Target, a DUF4325 domain-containing protein from Bacteroidales: MQTLLLADLIGTELQSRTEAKRILTYISSSTYEKDIVIDFQGVMFISRSFADEFCEITEQHKLTHTIDVINKNEYVETVLDIVLRNRYQPKNVPDTGETKTFRDMDSLSEFLLTI

Starting binder, a nanobody numbered sequentially along its chain: QVQLQESGGGLVQPGGSLRLSCAASGSFSSIFNAGWYRQDPGKGRELVALILINGVTNYAGSVKGRFTISRDNAKNTVYLEMSSLKPEDTAVYYCNAEAILGRDDDEFFWGQGTQVTVSS

The predicted pose of the binder on its target:
Amino acid sequence: MQTLLLADLIGTELQSRTEAKRILTYISSSTYEKDIVIDFQGVMFISRSFADEFCEITEQHKLTHTIDVINKNEYVETVLDIVLRNRYQPKNVPDTGETKTFRDMDSLSEFLLTI
Amino acid sequence: QVQLQESGGGLVQPGGSLRLSCAASGSFSSIFNAGWYRQDPGKGRELVALILINGVTNYAGSVKGRFTISRDNAKNTVYLEMSSLKPEDTAVYYCNAEAILGRDDDEFFWGQGTQVTVSS
């Protein structure tokens, strides 16, 4: 099990996709470590851009690692929730493009949660 | 692009109150998050308070219970209500906002700063 304490490894205010990509370097350097814990203790702030890249990185590694995320404060948790919900809908909602059937109803629900 | 204009700073006695305002103007879809930072001469900027688009807030421990951040989305304005002010609250206060511009990355914008001085 490898624990990545983000406040020590990166900082307490995480603002960019570049900062999020530093998490990837730590994951990649631990090729045999299946259990990764990402620890937000001491992290006061994350940006929308950081959160989006963070979600992309964790999605890409779901099949090769068990990734647990701990110690999010309410602000950080809310940003991640907003970003995660938008990743499942925004690519189709703004353009009224093709969507999955159940996704149309879910898309409305998720939109209401992001405002 | 996006401009942030702070106002409401000034000189106040210990125990006094001030209200800072940060008005956003320009071209943007929305302000995802906004906050107040403060800076003493020769030091880095310190986070004071944050507010998300949905109203969730976070405060530095040193101001929790004394400061309140709020936003008025109709006016694109963020406020910092400061009460029980102490000499250690003396600083230049900066507004910061993450604006959604419809690009891959959001951009962060800073105001010019407003001086708050707490002195007897």
């Amino acid at each position: 099990m490898q624990t990545l304490l983000l406040a020590d490894l990166i900082g307490t205010e995480l603002q960019s996709r570049t900062e999020a990509k530093r998490i990837l370097t730590y994951i990649s350097s631990s090729t045999y470590e299946k259990d990764i814990v990402i620890d937000f203790q001491g992290v006061m702030f994350i940006s929308r851009s950081f959160a989006d890249e963070f979600c992309e990185i964790t999605e890409q590694h779901k099949l090769t690692h068990t990734i647990d995320v701990i110690n999010k404060n309410e602000y950080v948790e809310t940003v991640l929730d907003i970003v995660l919900r938008n990743r499942y809908q925004p690519k189709n909602v703004p353009d009224t493009g093709e969507t999955k059937t159940f996704r149309d109803m879910d898309s409305l629900s998720e939109f209401l949660l992001t405002i | 692009q996006v401009q942030l204009q702070e106002s409401g700073g000034g000189l106040v006695q210990p125990g006094g109150s001030l209200r800072l305002s940060c008005a956003a103007s320009g071209s943007f879809s929305s302000i995802f998050n906004a906050g107040w930072y403060r800076q003493d001469p020769g030091k880095g900027r310190e986070l004071v308070a944050l507010i998300l688009i949905n109203g969730v807030t976070n405060y530095a421990g040193s101001v929790k219970g004394r400061f309140t951040i709020s936003r008025d989305n109709a006016k694109n304005t963020v406020y910092l209500e400061m009460s029980s002010l102490k000499p250690e609250d003396t600083a230049v206060y900066y507004c910061n906002a993450e604006a959604i511009l419809g690009r891959d990355d959001d951009e962060f914008f800073w105001g010019q700063g407003t001086q708050v001085t707490v002195s007897s």

The nanobody starts against a largely helical site, where the target offers nonpolar surface at Phe45, Tyr75, Val79 and Ile82, and charges at Glu13, Arg17 and Arg48. All structures and binding effects here are predictions and may be mistaken. Every mutation is in the binder, and each variant is compared with the parent, the best design so far.

Problem: Would I regret ordering Thr57→Tyr, in CDR2?

Solution: Not really; predicted binding is about unchanged, and the parent stays. Either residue only grazes target Tyr75. Binder Arg103 gains contact with target Lys91, while binder Asn58 loses a hydrogen bond to target Met44.

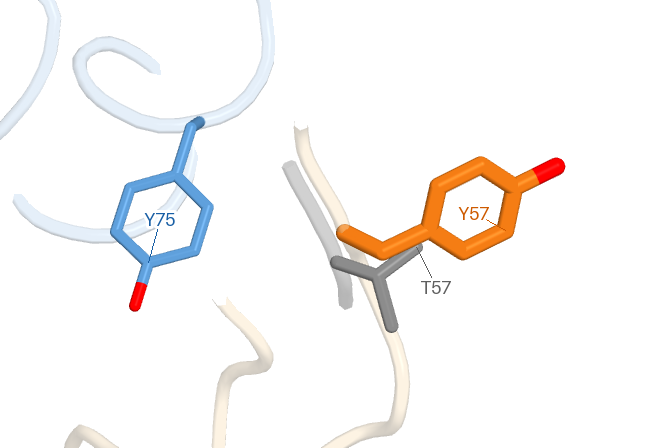
Thr57→Tyr near target Tyr75, with the old side chain gray, the new one orange and target residues blue. Throughout, dashed lines are the polar contacts of just the one model drawn; the text counts only contacts that most of the models share.

Problem: Does Ser30→Glu (CDR1) with Asp106→Ser (CDR3) bind less or more avidly than the parent?

Solution: More avidly, by prediction, and this becomes the parent. Position 106 trades a salt bridge with target Arg48 for a hydrogen bond to target Ser49, whose backbone also bonds to binder Glu98. Neither residue at 30 makes steady contact. Credit cannot be divided between the mutations.

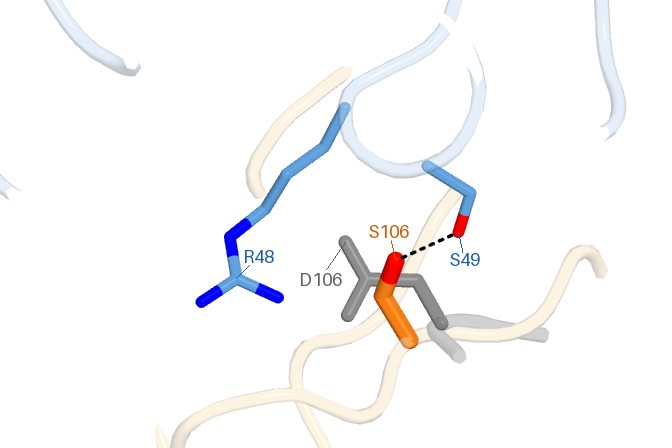
Asp106→Ser with target Arg48 and Ser49.

Problem: What happens to binding with Thr57→Tyr on this parent?

Solution: It likely goes down, so Thr57 stays. Both residues again just brush target Tyr75, and the contacts do not explain the drop.

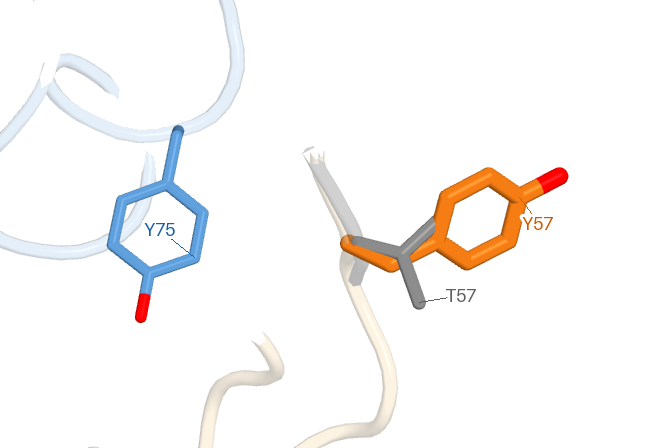
Thr57→Tyr near target Tyr75, with the old binder laid onto the new pose.

Problem: Is Ile53→Val, in CDR2, an order I'd regret?

Solution: Not really; modelled binding hardly moves, and the parent stays. Both side chains only skim target Ile82, so losing one carbon probably costs little.

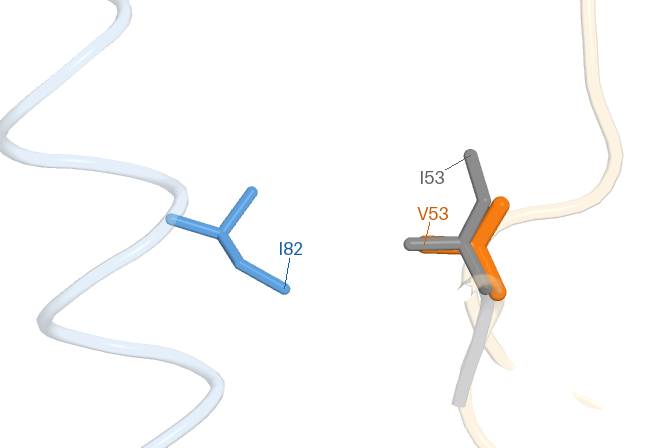
Ile53→Val near target Ile82.

Problem: Does Ile51→Phe with Val56→Leu, both in CDR2, bind less or more avidly?

Solution: Far less avidly, in the prediction, and both are dropped. Ile51 grazed target Tyr75, and Val56 rested on target Glu74 and Tyr75. The variant has no reliable pose. Added bulk may disturb the loop, but either mutation could be responsible.

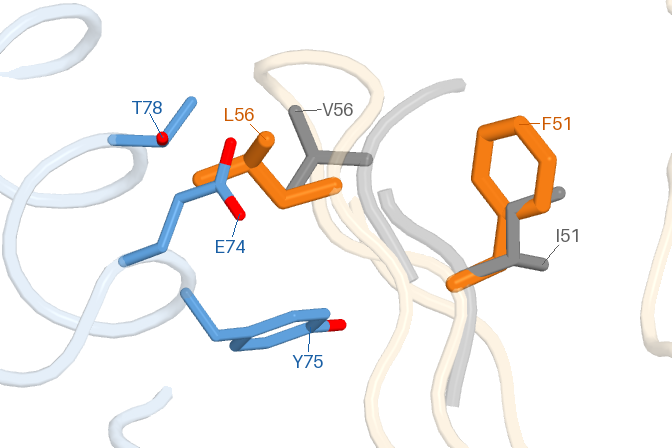
Ile51→Phe and Val56→Leu laid onto the earlier pose, with target Glu74, Tyr75 and Thr78.

Problem: What happens to binding with Ile100→Tyr, in CDR3?

Solution: It likely falls, so Ile100 stays. The ring still lies against target Arg48, but hydrogen bonds reshuffle. New ones form to target Arg48 and Ser49, while others to Arg48, Arg17 and Tyr75 break. The larger side chain may unsettle its neighbors.

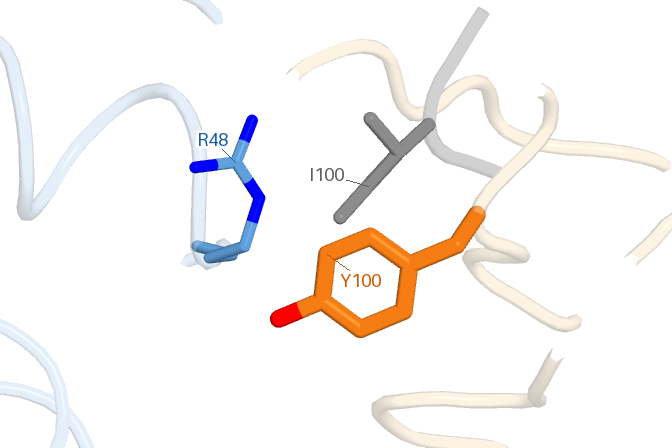
Ile100→Tyr against target Arg48.

Problem: Would I regret ordering Phe32→Val, in CDR1?

Solution: Probably; predicted binding is far worse, and Phe32 stays. Its ring lies against target Arg48, Val79 and Ile82. Valine gives no dependable pose, plausibly because it is too small to span them.

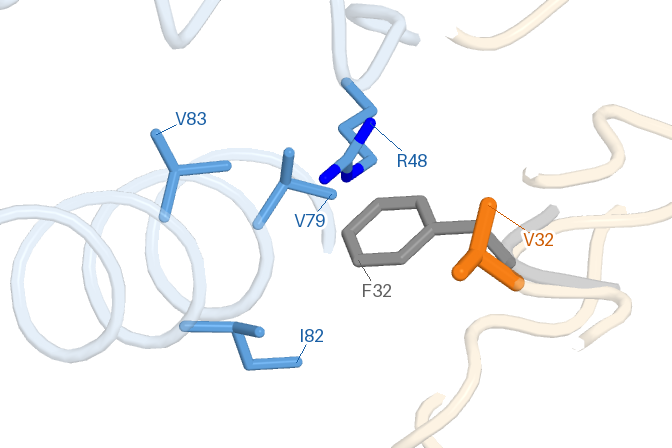
Phe32→Val laid onto the earlier pose, with target Arg48, Val79, Ile82 and Val83.

Problem: Does Asn33→Gln, in CDR1, bind less or more avidly?

Solution: More avidly, as computed, making it the parent. Glutamine keeps asparagine's packing on target Phe45 and Tyr75 and its hydrogen bond to Tyr75. It adds a bond to the backbone of target Ile46, probably thanks to its extra methylene. Binder Val56 loses contact with target Glu74.

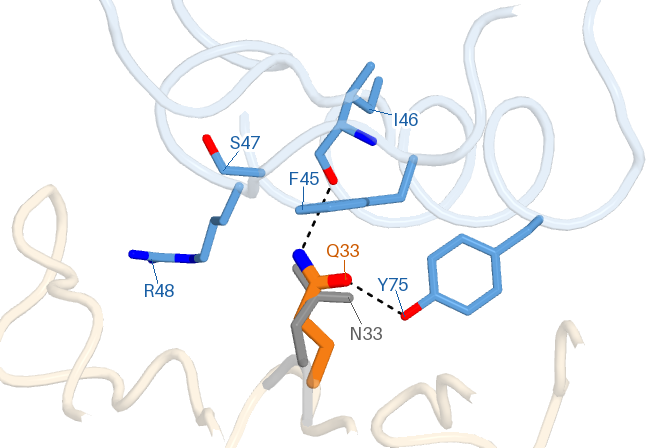
Asn33→Gln with target Phe45, Ile46, Ser47, Arg48 and Tyr75.

Problem: What happens to binding with Gln33→Ala?

Solution: It likely drops sharply, so Gln33 stays. Alanine loses both hydrogen bonds and the packing on target Phe45, and scarcely reaches target Tyr75. This suggests that the position needs reach and a polar tip.

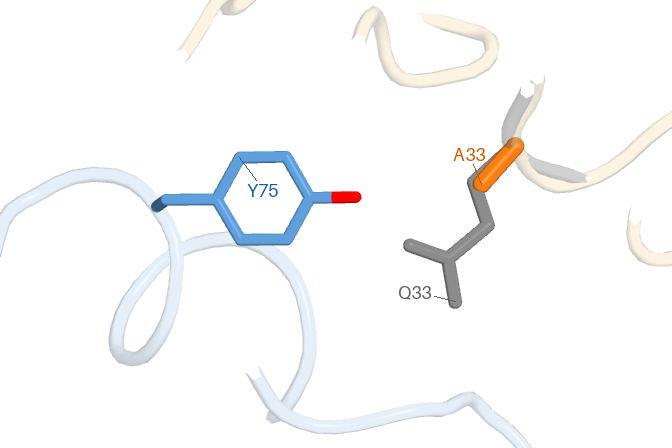
Gln33→Ala near target Tyr75, with the old binder laid onto the new pose.

Problem: Is Gln33→Thr with Ser106→Asp an order I'd regret?

Solution: Probably; modelled binding is much worse, and both are dropped. Threonine keeps the contacts with target Phe45 and Tyr75 but misses the Ile46 backbone. Asp106 exchanges the bond to target Ser49 for a salt bridge with Arg48, while binder Arg103 lets go of target Arg48 and Lys91. Neither mutation can be blamed alone.

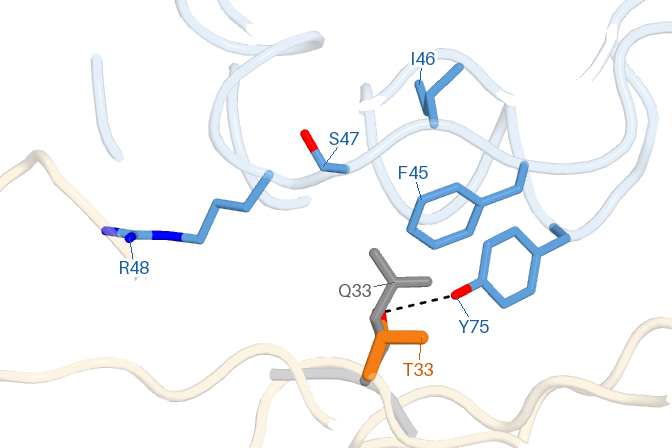
Gln33→Thr with target Phe45, Ile46, Ser47, Arg48 and Tyr75.

Problem: Does Asn54→Leu, in CDR2, bind less or more avidly?

Solution: More avidly, by prediction, and it becomes the parent. Asparagine only brushed target Thr78 and Ile82, whereas leucine settles against target Ile82, Asp104, Met105 and Leu108. Covering this mostly nonpolar patch probably outweighs two lost contacts, binder Gln33 with target Phe45 and binder Ser106 with target Ser49.

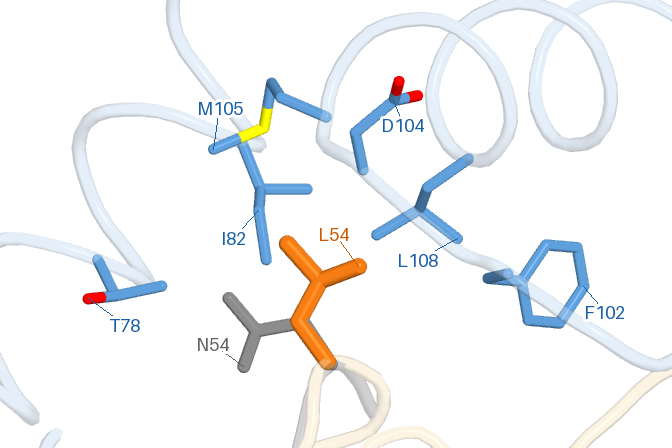
Asn54→Leu with target Thr78, Ile82, Phe102, Asp104, Met105 and Leu108, the old binder laid onto the new pose.

Problem: What happens to binding with Ile100→Thr?

Solution: It likely declines, so Ile100 stays. A hydrogen bond to target Arg48 replaces packing against it, and binder Gly102 loses its backbone bond to that arginine. Taken with the tyrosine result, this suggests that a medium-sized aliphatic side chain fits best.

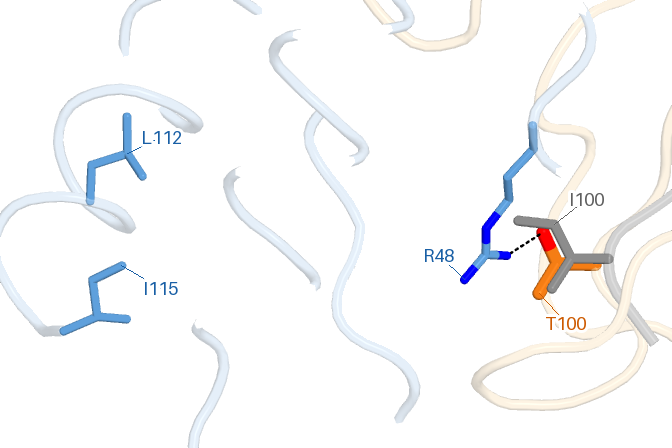
Ile100→Thr with target Arg48, Leu112 and Ile115.

Problem: Would I regret ordering Gln33→Lys with Asp105→Glu, in CDR3?

Solution: Probably; predicted binding is far worse, with no reliable pose, and both are dropped. Gln33 bonded to target Ile46 and Tyr75, while Asp105 only grazed target Arg48. Lysine cannot accept hydrogen bonds and brings positive charge near Arg48, but this pair alone cannot establish the cause.

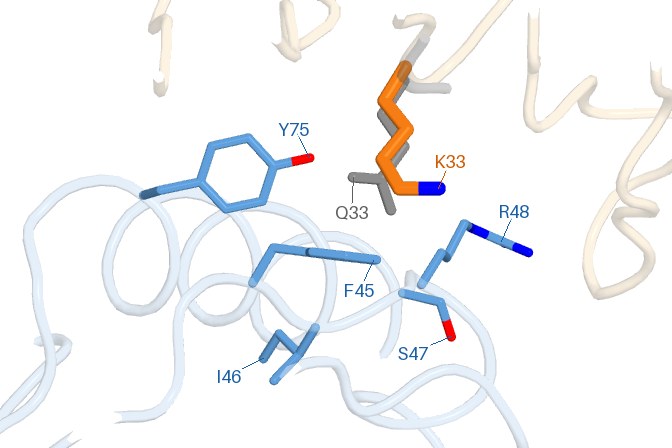
Gln33→Lys with target Phe45, Ile46, Ser47, Arg48 and Tyr75.

Problem: Does Ser29→Val (CDR1) with Leu54→Trp bind less or more avidly?

Solution: Far less avidly, as modelled, so the parent stays. Position 29 loses its backbone hydrogen bond to target Lys100. Tryptophan keeps contact with target Ile82 and Met105 but not Asp104 or Leu108. It may be too bulky, though either mutation could contribute.

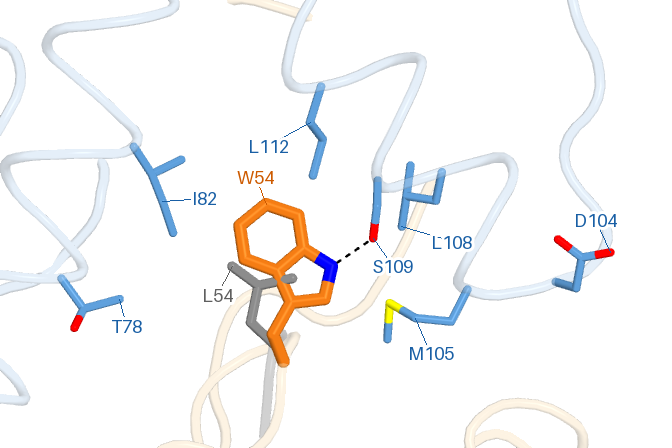
Leu54→Trp with target Thr78, Ile82, Asp104, Met105, Leu108, Ser109 and Leu112.

Problem: What happens to binding with Asp105→Glu alone?

Solution: It likely stays put, and the parent is kept. Both acids only skim target Arg48. This points to Lys33 as the probable cause of the earlier pair's loss.

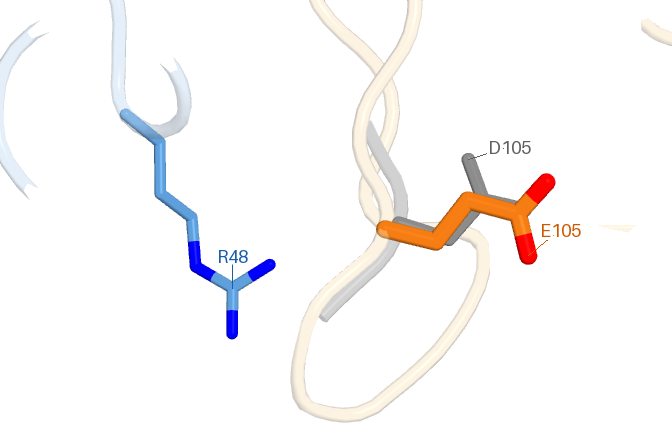
Asp105→Glu near target Arg48.

Problem: Is Phe32→Glu an order I'd regret?

Solution: Probably; computed binding is much worse, with no dependable pose, so Phe32 stays. Glutamate could in principle pair with target Arg48, but it replaces a ring with a charge beside target Val79 and Ile82. As with valine, losing the broad nonpolar contact seems costly.

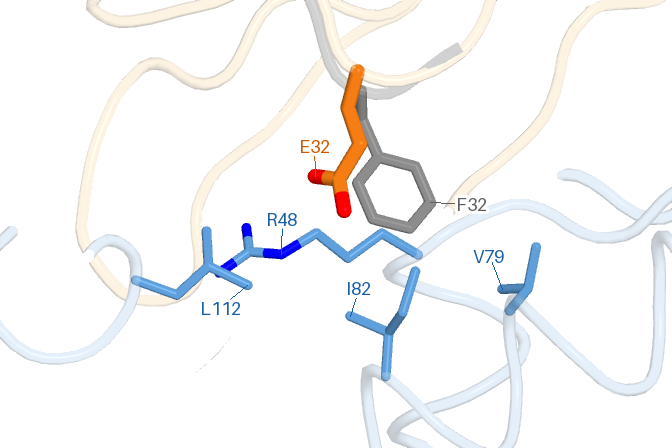
Phe32→Glu laid onto the earlier pose, with target Arg48, Val79, Ile82 and Leu112.

The best design carries Ser30→Glu, Asn33→Gln, Asn54→Leu and Asp106→Ser, and is predicted to bind far better than the starting nanobody: QVQLQESGGGLVQPGGSLRLSCAASGSFSEIFQAGWYRQDPGKGRELVALILILGVTNYAGSVKGRFTISRDNAKNTVYLEMSSLKPEDTAVYYCNAEAILGRDDSEFFWGQGTQVTVSS

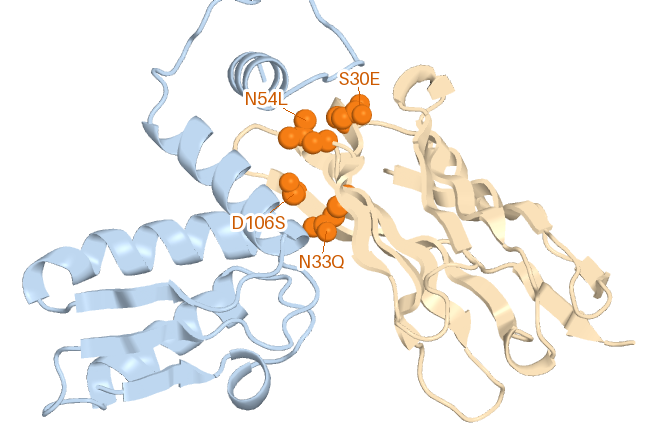
The final complex, with the target pale blue, the binder pale orange and side chains that differ from the start as orange spheres.

The predictions favor a binder with an aromatic ring at 32 against target Arg48, Val79 and Ile82, and glutamine at 33 bonding to target Ile46 and Tyr75. They also favor leucine at 54 on the patch around target Met105 and Leu108, and isoleucine at 100 along target Arg48.

Glu30 and Ser106 are favored as a pair. In the final model, Glu30 forms a salt bridge with target Lys100, and Ser106 bonds to target Arg48. Binder Tyr37, Leu50, Leu52, Asn58, Glu98 and Phe108 also support the interface, but are untested.

The predictions argue against small or acidic residues at 32, shorter or positive ones at 33, and tyrosine or threonine at 100. Extra bulk at 51, 54 and 56 is suspect, though tested only in paired mutations. Conservative changes at 53 and 105 make little difference, and tyrosine at 57 offers no gain.